Biochemist: Which surface of the target does this binder cover?

Structural biologist: A patch where helices meet strands on an EthD domain-containing protein from Mycosphaerellales, with hydrophobic side chains in the middle and charged ones around them. The 77-residue minibinder covers it with helices 1 and 3. Every structure and change in binding we discuss is predicted, not measured.

Biochemist: Here are the sequences.

Target: MPPPTYTLTILYPAGTTFNMPYYLSTHMPLAEKHWKPYGAQSWKVVQLPHDAPYCVQATVKWGSREEFLKALAGPEVEEIKGDVKNFSDREPIMLVGEVVGSSS

Starting binder: QESPDYELVLDLYLMVWMNNPREALEQMEEQHEELKANLGSPAGAAAYELFSGYYELFKEIYEKNRERYEAIDKKNQ

Backbone model:
């Protein structure tokens, strides 16, 4: 049986000066390019409501916790993290976990 | 009565690892020693075995990447 999939959630705080066009056209494709060989499967970006505690949420689906760990251990993560200053004036909060239920 | 979910605890260590691999490894070492002290039950022994597998993997990753991780650690100080 395959292991549970694993989700990386990225949240940018309310009040962040955030360049959504750059994020979608440059940053997320950069992350996808580096992380796909490790097992990243898909990503989604949500523009959150004006008065929410966070303004942007991104999720990245991984085939497993172990695949995510290997991606973190690789040097490619440094280029991805280093690009944050090009679209955000604040560091994100990152959350991780296994998917324990889904409709599909 | 109810077994802890040790895989959820491991996810917490991955969150620490994202910012500071040395700190994550230190925290895992402390947990590993604590679990070793509680081997007297089947649940404690099973938890120890599962956690030890991840702890050994993290140690191996750390050693293979020592220079890069020590540079991150200096930057975080």
């Amino acid at each position: 049986m395959p292991p549970p999939t694993y989700t990386l959630t990225i949240l940018y705080p309310a009040g962040t000066t955030f360049n959504m066009p750059y994020y979608l056209s440059t940053h997320m494709p950069l992350a996808e390019k580096h992380w796909k060989p490790y097992g990243a499967q898909s990503w989604k970006v949500v523009q959150l409501p004006h008065d929410a505690p966070y303004c942007v949420q991104a999720t990245v689906k991984w085939g497993s916790r172990e695949e995510f760990l290997k991606a973190l251990a690789g040097p490619e993560v440094e280029e991805i993290k280093g690009d944050v200053k090009n679209f955000s004036d604040r560091e994100p909060i990152m959350l991780v976990g296994e998917v324990v239920g889904s409709s599909s | 009565q109810e077994s802890p979910d040790y895989e959820l605890v491991l996810d917490l260590y991955l969150m620490v690892w994202m910012n500071n691999p040395r700190e994550a490894l230190e925290q895992m070492e402390e947990q590993h020693e604590e679990l070793k002290a509680n081997l007297g039950s089947p649940a404690g022994a099973a938890a120890y075995e599962l956690f030890s597998g991840y702890y050994e993997l993290f140690k191996e990753i750390y050693e293979k990447n020592r220079e890069r991780y020590e540079a991150i650690d200096k930057k975080n100080q």

Each step edits the best design so far, the parent sequence. What happens with L14Q in helix 1 and Y69L in helix 3?

Structural biologist: The pair is predicted to be very harmful. Binder L14 rests against target R65 and L69, while binder Y69 only grazes target L72 and A73. The variant cannot be placed reliably on the target. Putting a polar amide into a hydrophobic contact may be costly, but either edit could be responsible.

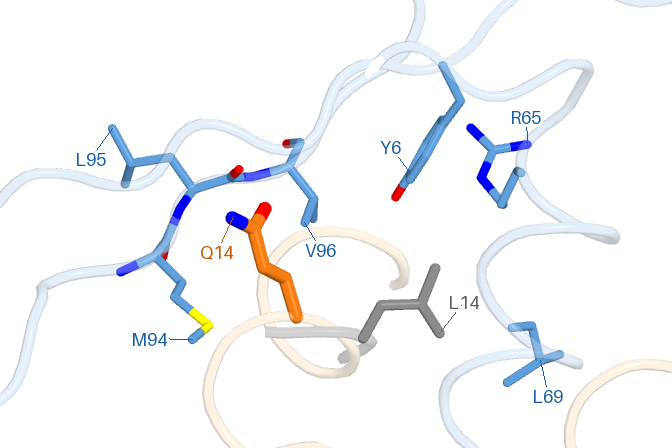
L14Q on the parent's pose, with the old side chain gray, the new one orange, and target residues, including R65 and L69, blue. Each close-up shows one of several predicted models, with close polar atoms joined by dashes; the description keeps to bonds found in a majority of the models.

Biochemist: And L14N by itself?

Structural biologist: Predicted affinity falls, and no dependable binding arrangement emerges. Asparagine is close to leucine in size but polar, which suggests that the surface by target L69 needs a nonpolar partner.

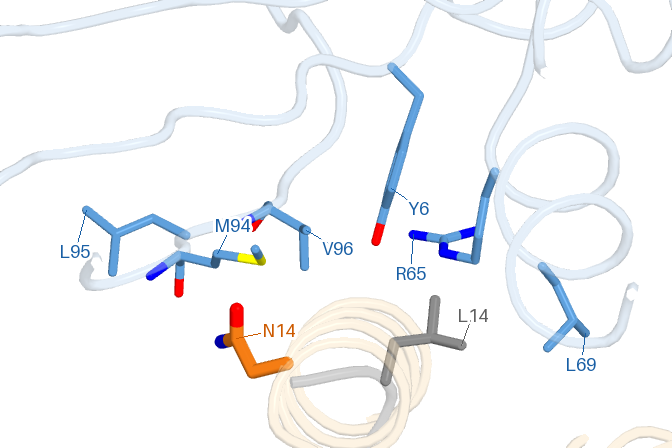
L14N overlaid on the parent's pose, near target R65, L69 and V96.

Biochemist: What about Y54D, in helix 3?

Structural biologist: It is less likely to bind, by the model. The tyrosine brushes target R65 and E66; with aspartate, the binder's position becomes uncertain. Repulsion from E66 is one plausible cause.

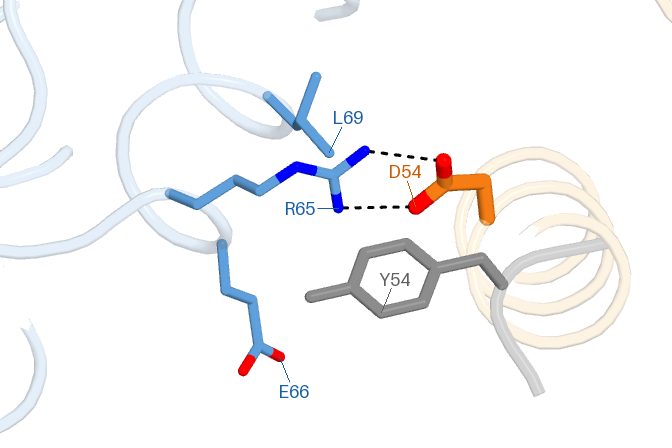
Y54D beside target R65, E66 and L69.

Biochemist: How do D11R in helix 1 and F58M in helix 3 fare?

Structural biologist: They are predicted to destabilize the complex. Binder D11 lies against target Y6, hydrogen-bonds to it and forms a salt bridge with target R65, while binder F58 meets target L69. The variant has no clear placement. Reversing the charge opposite R65 looks unfavorable, though F58M may contribute.

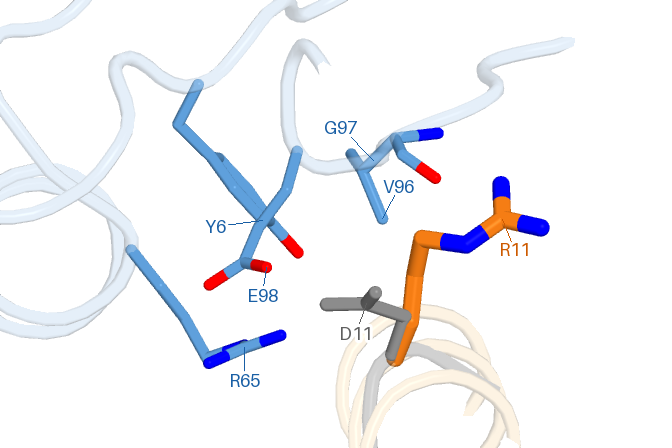
D11R superimposed on the parent's pose, by target Y6 and R65.

Biochemist: And D11I with Y54E?

Structural biologist: Predicted affinity drops, leaving no trustworthy arrangement to inspect. Isoleucine cannot make the polar bonds of binder D11, and glutamate puts an acid near target E66. Either could account for the loss.

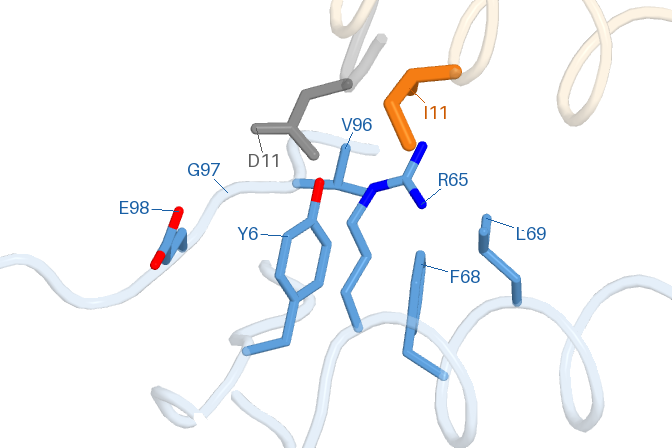
D11I with target Y6, R65 and V96.

Biochemist: What do E7S and M15F, both in helix 1, do?

Structural biologist: Together they are predicted to be harmful. Binder E7 has a backbone hydrogen bond with target R65 but sits near the like-charged target E98; binder M15 lies on target strand residues L95 and V96. The new geometry is uncertain. Serine should ease repulsion, whereas a rigid ring may fit less well than flexible methionine, but their effects cannot be separated.

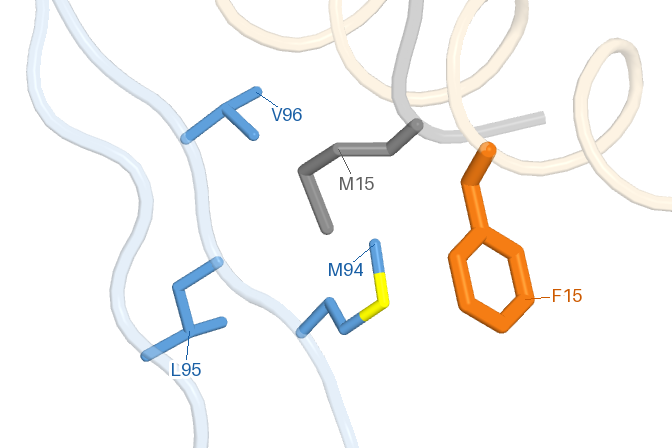
M15F next to target M94, L95 and V96.

Biochemist: What about Y54I?

Structural biologist: It is predicted to stabilize the complex, and this variant becomes the parent sequence. Tyrosine's faint contacts with target R65 and E66 disappear, and isoleucine makes no lasting ones. Binder E7 now leans on target R65, while binder L57, F58 and I61 lose their packing against target L69. These contacts do not readily explain the gain.

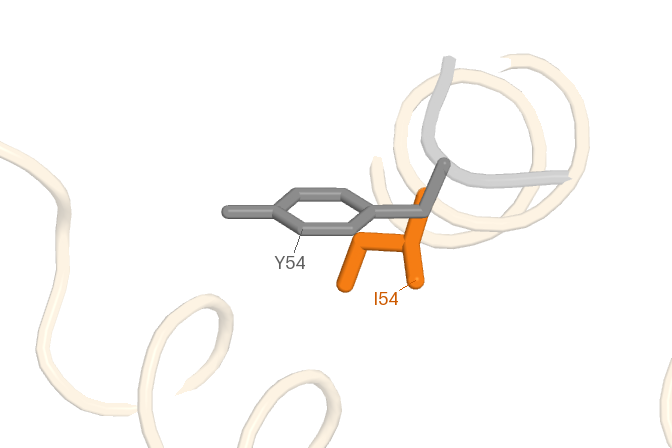
Y54I, with the old binder laid onto the new pose.

Biochemist: On that parent sequence, how does D11R go with R68L, in helix 3?

Structural biologist: Predicted affinity falls sharply. Binder R68 hydrogen-bonds to the backbone of target A73 and G74 and rests on P75, while binder D11 still holds target Y6 and R65. The variant finds no convincing position, perhaps because polar anchors on both helices change at once.

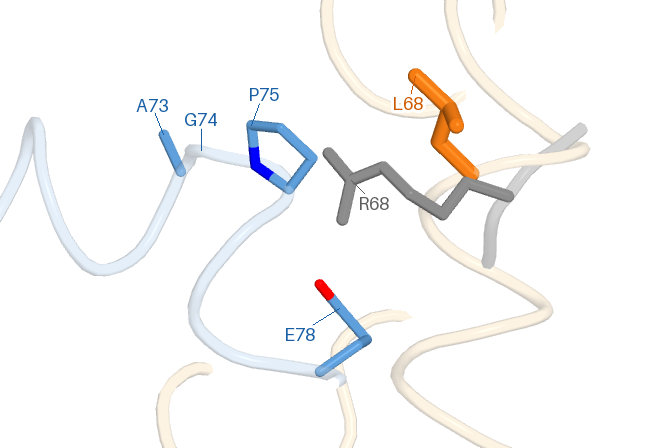
R68L on the parent's pose, near target A73, G74, P75 and E78.

Biochemist: And D11E with N19D, along helix 1?

Structural biologist: That design is far less likely to bind, by the model, and its placement is unresolved. Glutamate keeps the charge facing target Y6 and R65 but lengthens the reach. Binder N19, which has a backbone hydrogen bond with target K81, becomes acidic. This step cannot tell us which matters.

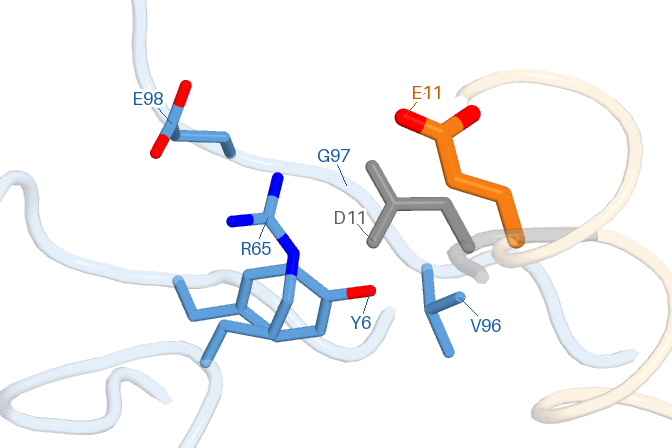
D11E overlaid on the parent's pose, beside target Y6, R65 and E98.

Biochemist: What comes of L14F with L57G, in helix 3?

Structural biologist: They are predicted to destabilize the complex greatly. Binder L14 sits against target R65 and L69, and binder L57 only skims L69. With no reliable new structure, I can only infer that phenylalanine might crowd the site, or that glycine might loosen helix 3.

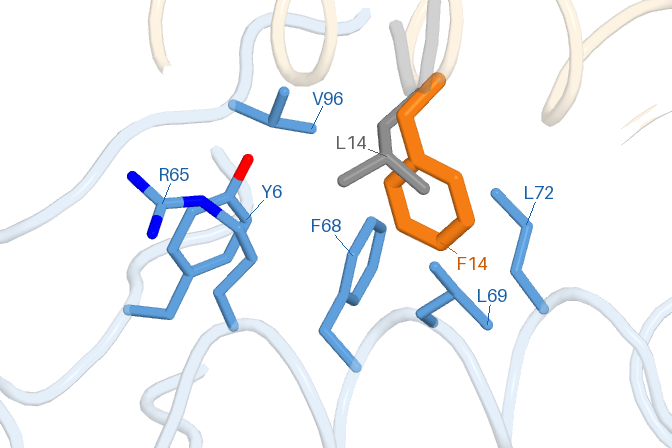
L14F on the parent's pose, among target R65, F68, L69 and L72.

Biochemist: What about binder N65L, also in helix 3?

Structural biologist: It is predicted to be very harmful. The asparagine makes only glancing contact with target A73, yet leucine leaves the binder without a well-defined position. So slight a contact does not explain so large a loss.

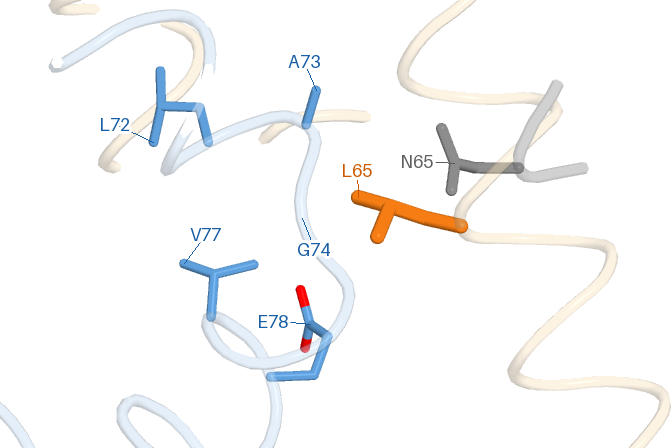
N65L near target L72, A73 and G74.

Biochemist: And M18F in helix 1, together with R68S?

Structural biologist: Predicted affinity drops steeply, and the docking becomes uncertain. Binder M18 nestles among target L8, W35, L72, V77 and M94, with a backbone hydrogen bond to K81. A stiff ring may not suit that pocket, and serine is probably too short to replace arginine's bonds to target A73 and G74.

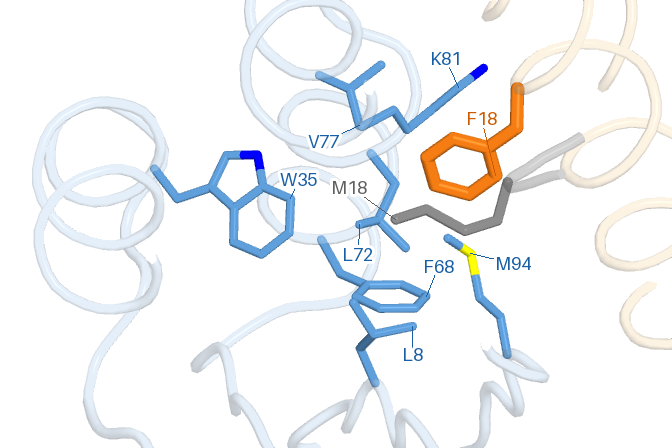
M18F among target L8, W35, L72, V77 and M94.

Biochemist: What does L14V do?

Structural biologist: It is predicted to be helpful, and joins Y54I in the parent sequence. Where leucine meets target R65 and L69, valine contacts target F68 and V96, and binder D11 also gains contact with V96. A smaller side chain that remains hydrophobic may let helix 1 settle more snugly between the target's helix and strand.

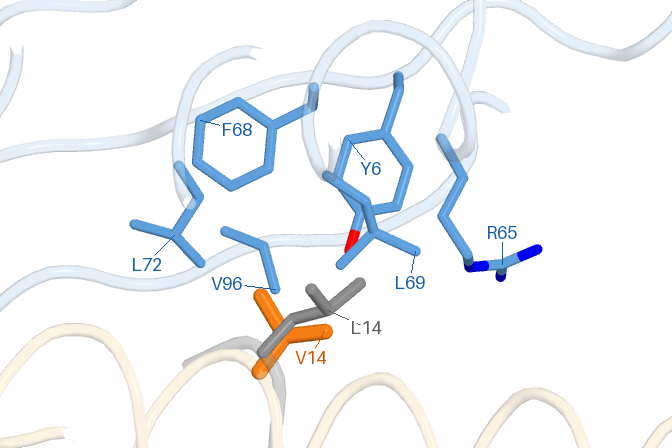
L14V with target R65, F68, L69 and V96.

Biochemist: And Q1S, at the binder's N-terminus?

Structural biologist: It is predicted to be harmless, with essentially no change, and is not carried forward. Neither glutamine nor serine makes a persistent contact with the target from this loop.

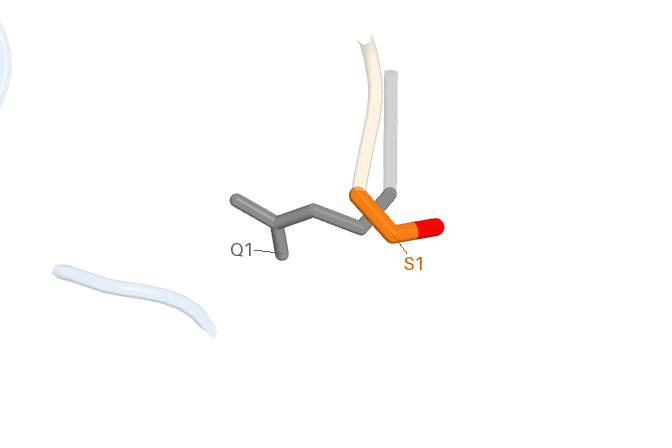
Q1S, with no target residue close enough to show.

Biochemist: What about R68L alone?

Structural biologist: The binder is much less likely to bind, by the model, and has no settled placement. In the parent sequence, R68 bonds to the backbone of target A73 and G74, lies against P75 and forms a salt bridge with E78. Leucine offers neither side-chain hydrogen bonds nor charge, so those polar links appear important.

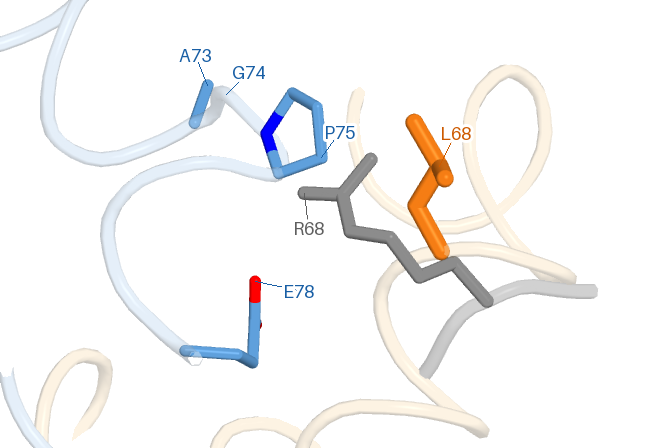
R68L superimposed on the parent's pose, by target A73, G74, P75 and E78.

Biochemist: How do E7D and M18L fare together?

Structural biologist: Predicted affinity rises, and both enter the parent sequence. Binder D7 keeps glutamate's packing and salt bridge with target R65, and remains near target E98. Binder L18 retains target F68, L72, M94 and the backbone bond with K81, but gives up L8 and V96. Binder V14 additionally reaches target L72. The hydrophobic center may fit better, though neither edit can take the credit alone.

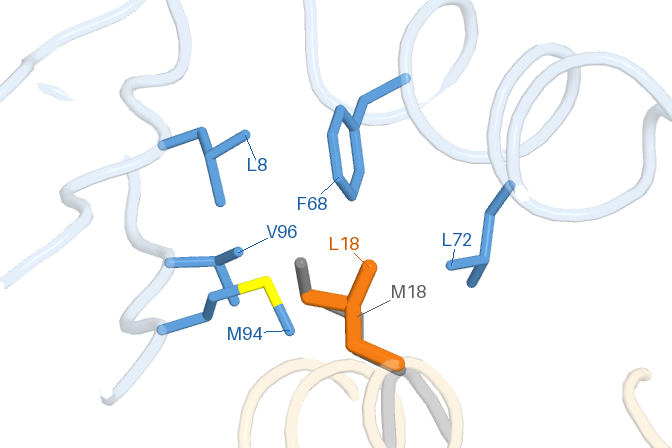
M18L amid target L8, F68, L72, M94 and V96.

Biochemist: What about W17F in helix 1 with F58L?

Structural biologist: They are predicted to destabilize the complex severely. Binder F17 still meets target L72, as tryptophan does, but position 58 loses its light touch there. Binder V14 parts from target F68 and L72, and binder D11 from target V96, although binder N19 gains a hydrogen bond to the backbone of target M94. One or both original aromatics may support the neighboring packing.

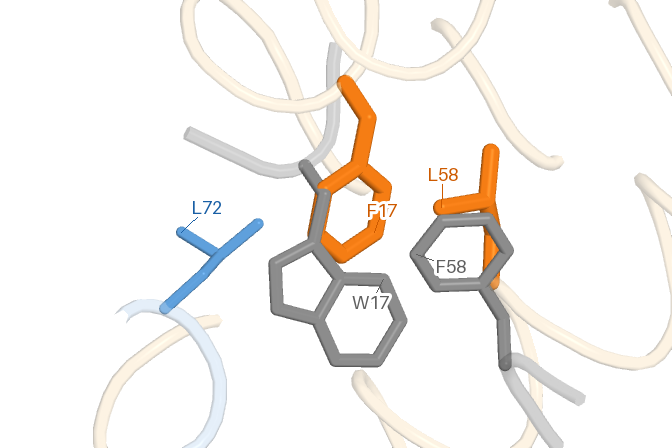
W17F and F58L beside target L72.

Biochemist: And binder Y69I?

Structural biologist: It is predicted to be harmful. Tyrosine lightly touches target L72, A73 and E78, whereas isoleucine only brushes E78. The backbone of target A73 loses its hydrogen bond from binder R68 and gains one from binder N65. The ring may help keep that arginine in position.

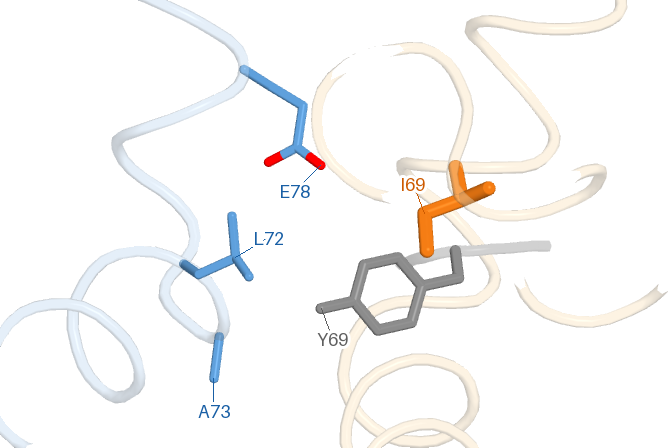
Y69I near target L72, A73 and E78.

Biochemist: What happens with N19D by itself?

Structural biologist: Predicted affinity falls a long way. The backbone hydrogen bond with target K81 gives way to a salt bridge, but the aspartate also lies near target E91, and the binder shifts. Binder D11 loses its hold on target Y6, which binder D7 takes over, and the binder's own Y6 replaces D7 in packing against target R65. Repulsion and rearrangement may outweigh the new salt bridge.

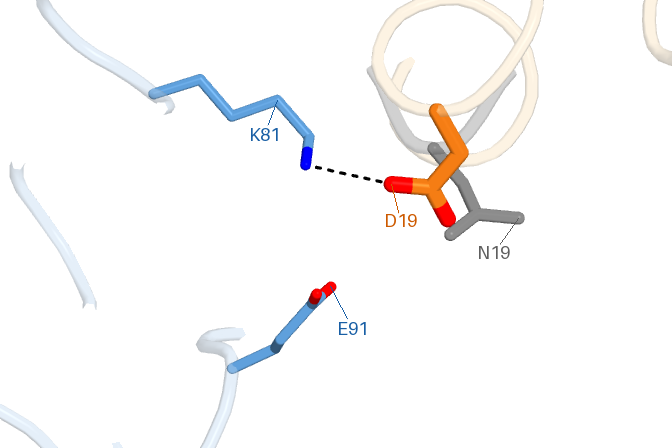
N19D with target K81 and E91, the old binder laid onto the new pose.

Biochemist: Which design comes out best overall?

Structural biologist: The one carrying E7D, L14V, M18L and Y54I. By the model it is far more likely to bind than the starting design, and its interface is confidently predicted.

Final binder: QESPDYDLVLDLYVMVWLNNPREALEQMEEQHEELKANLGSPAGAAAYELFSGIYELFKEIYEKNRERYEAIDKKNQ

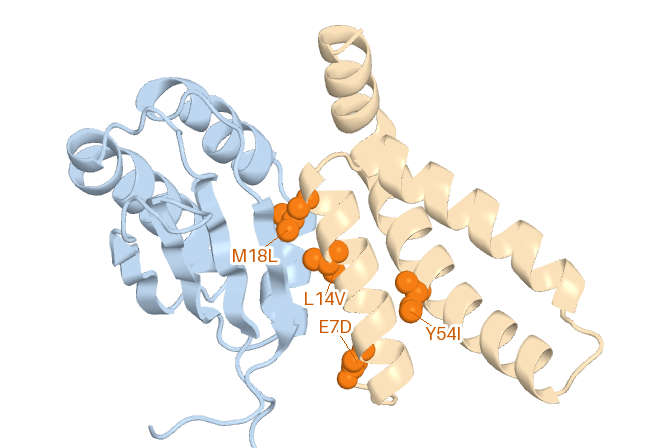
The final complex, with the target pale blue, the binder pale orange, and the side chains from E7D, L14V, M18L and Y54I as orange spheres.

Biochemist: So what does this target want from a binder?

Structural biologist: The predictions favor a hydrophobic face on helix 1, where binder V14, M15, W17 and L18 cover target F68, L72 and the strand from M94 to V96. Position 14 does best small and nonpolar. Designs with phenylalanine at any of these four positions fare poorly, though each carries a second edit.

Around that center, they favor precisely placed polar groups. Binder D7 and D11 pair with target R65, and D11 also bonds to target Y6, although neither position is edited alone. On helix 3, binder position 68 suits arginine, reaching target E78 and the backbone of A73. Binder position 19 prefers neutral asparagine to aspartate, despite the nearby target K81.

Lightly engaged binder positions count too: the predictions favor isoleucine at 54, asparagine at 65 and tyrosine at 69. They argue against a polar residue at 14, an acid at 19 or 54, leucine at 65 or 68, and shrinking W17 and F58 together.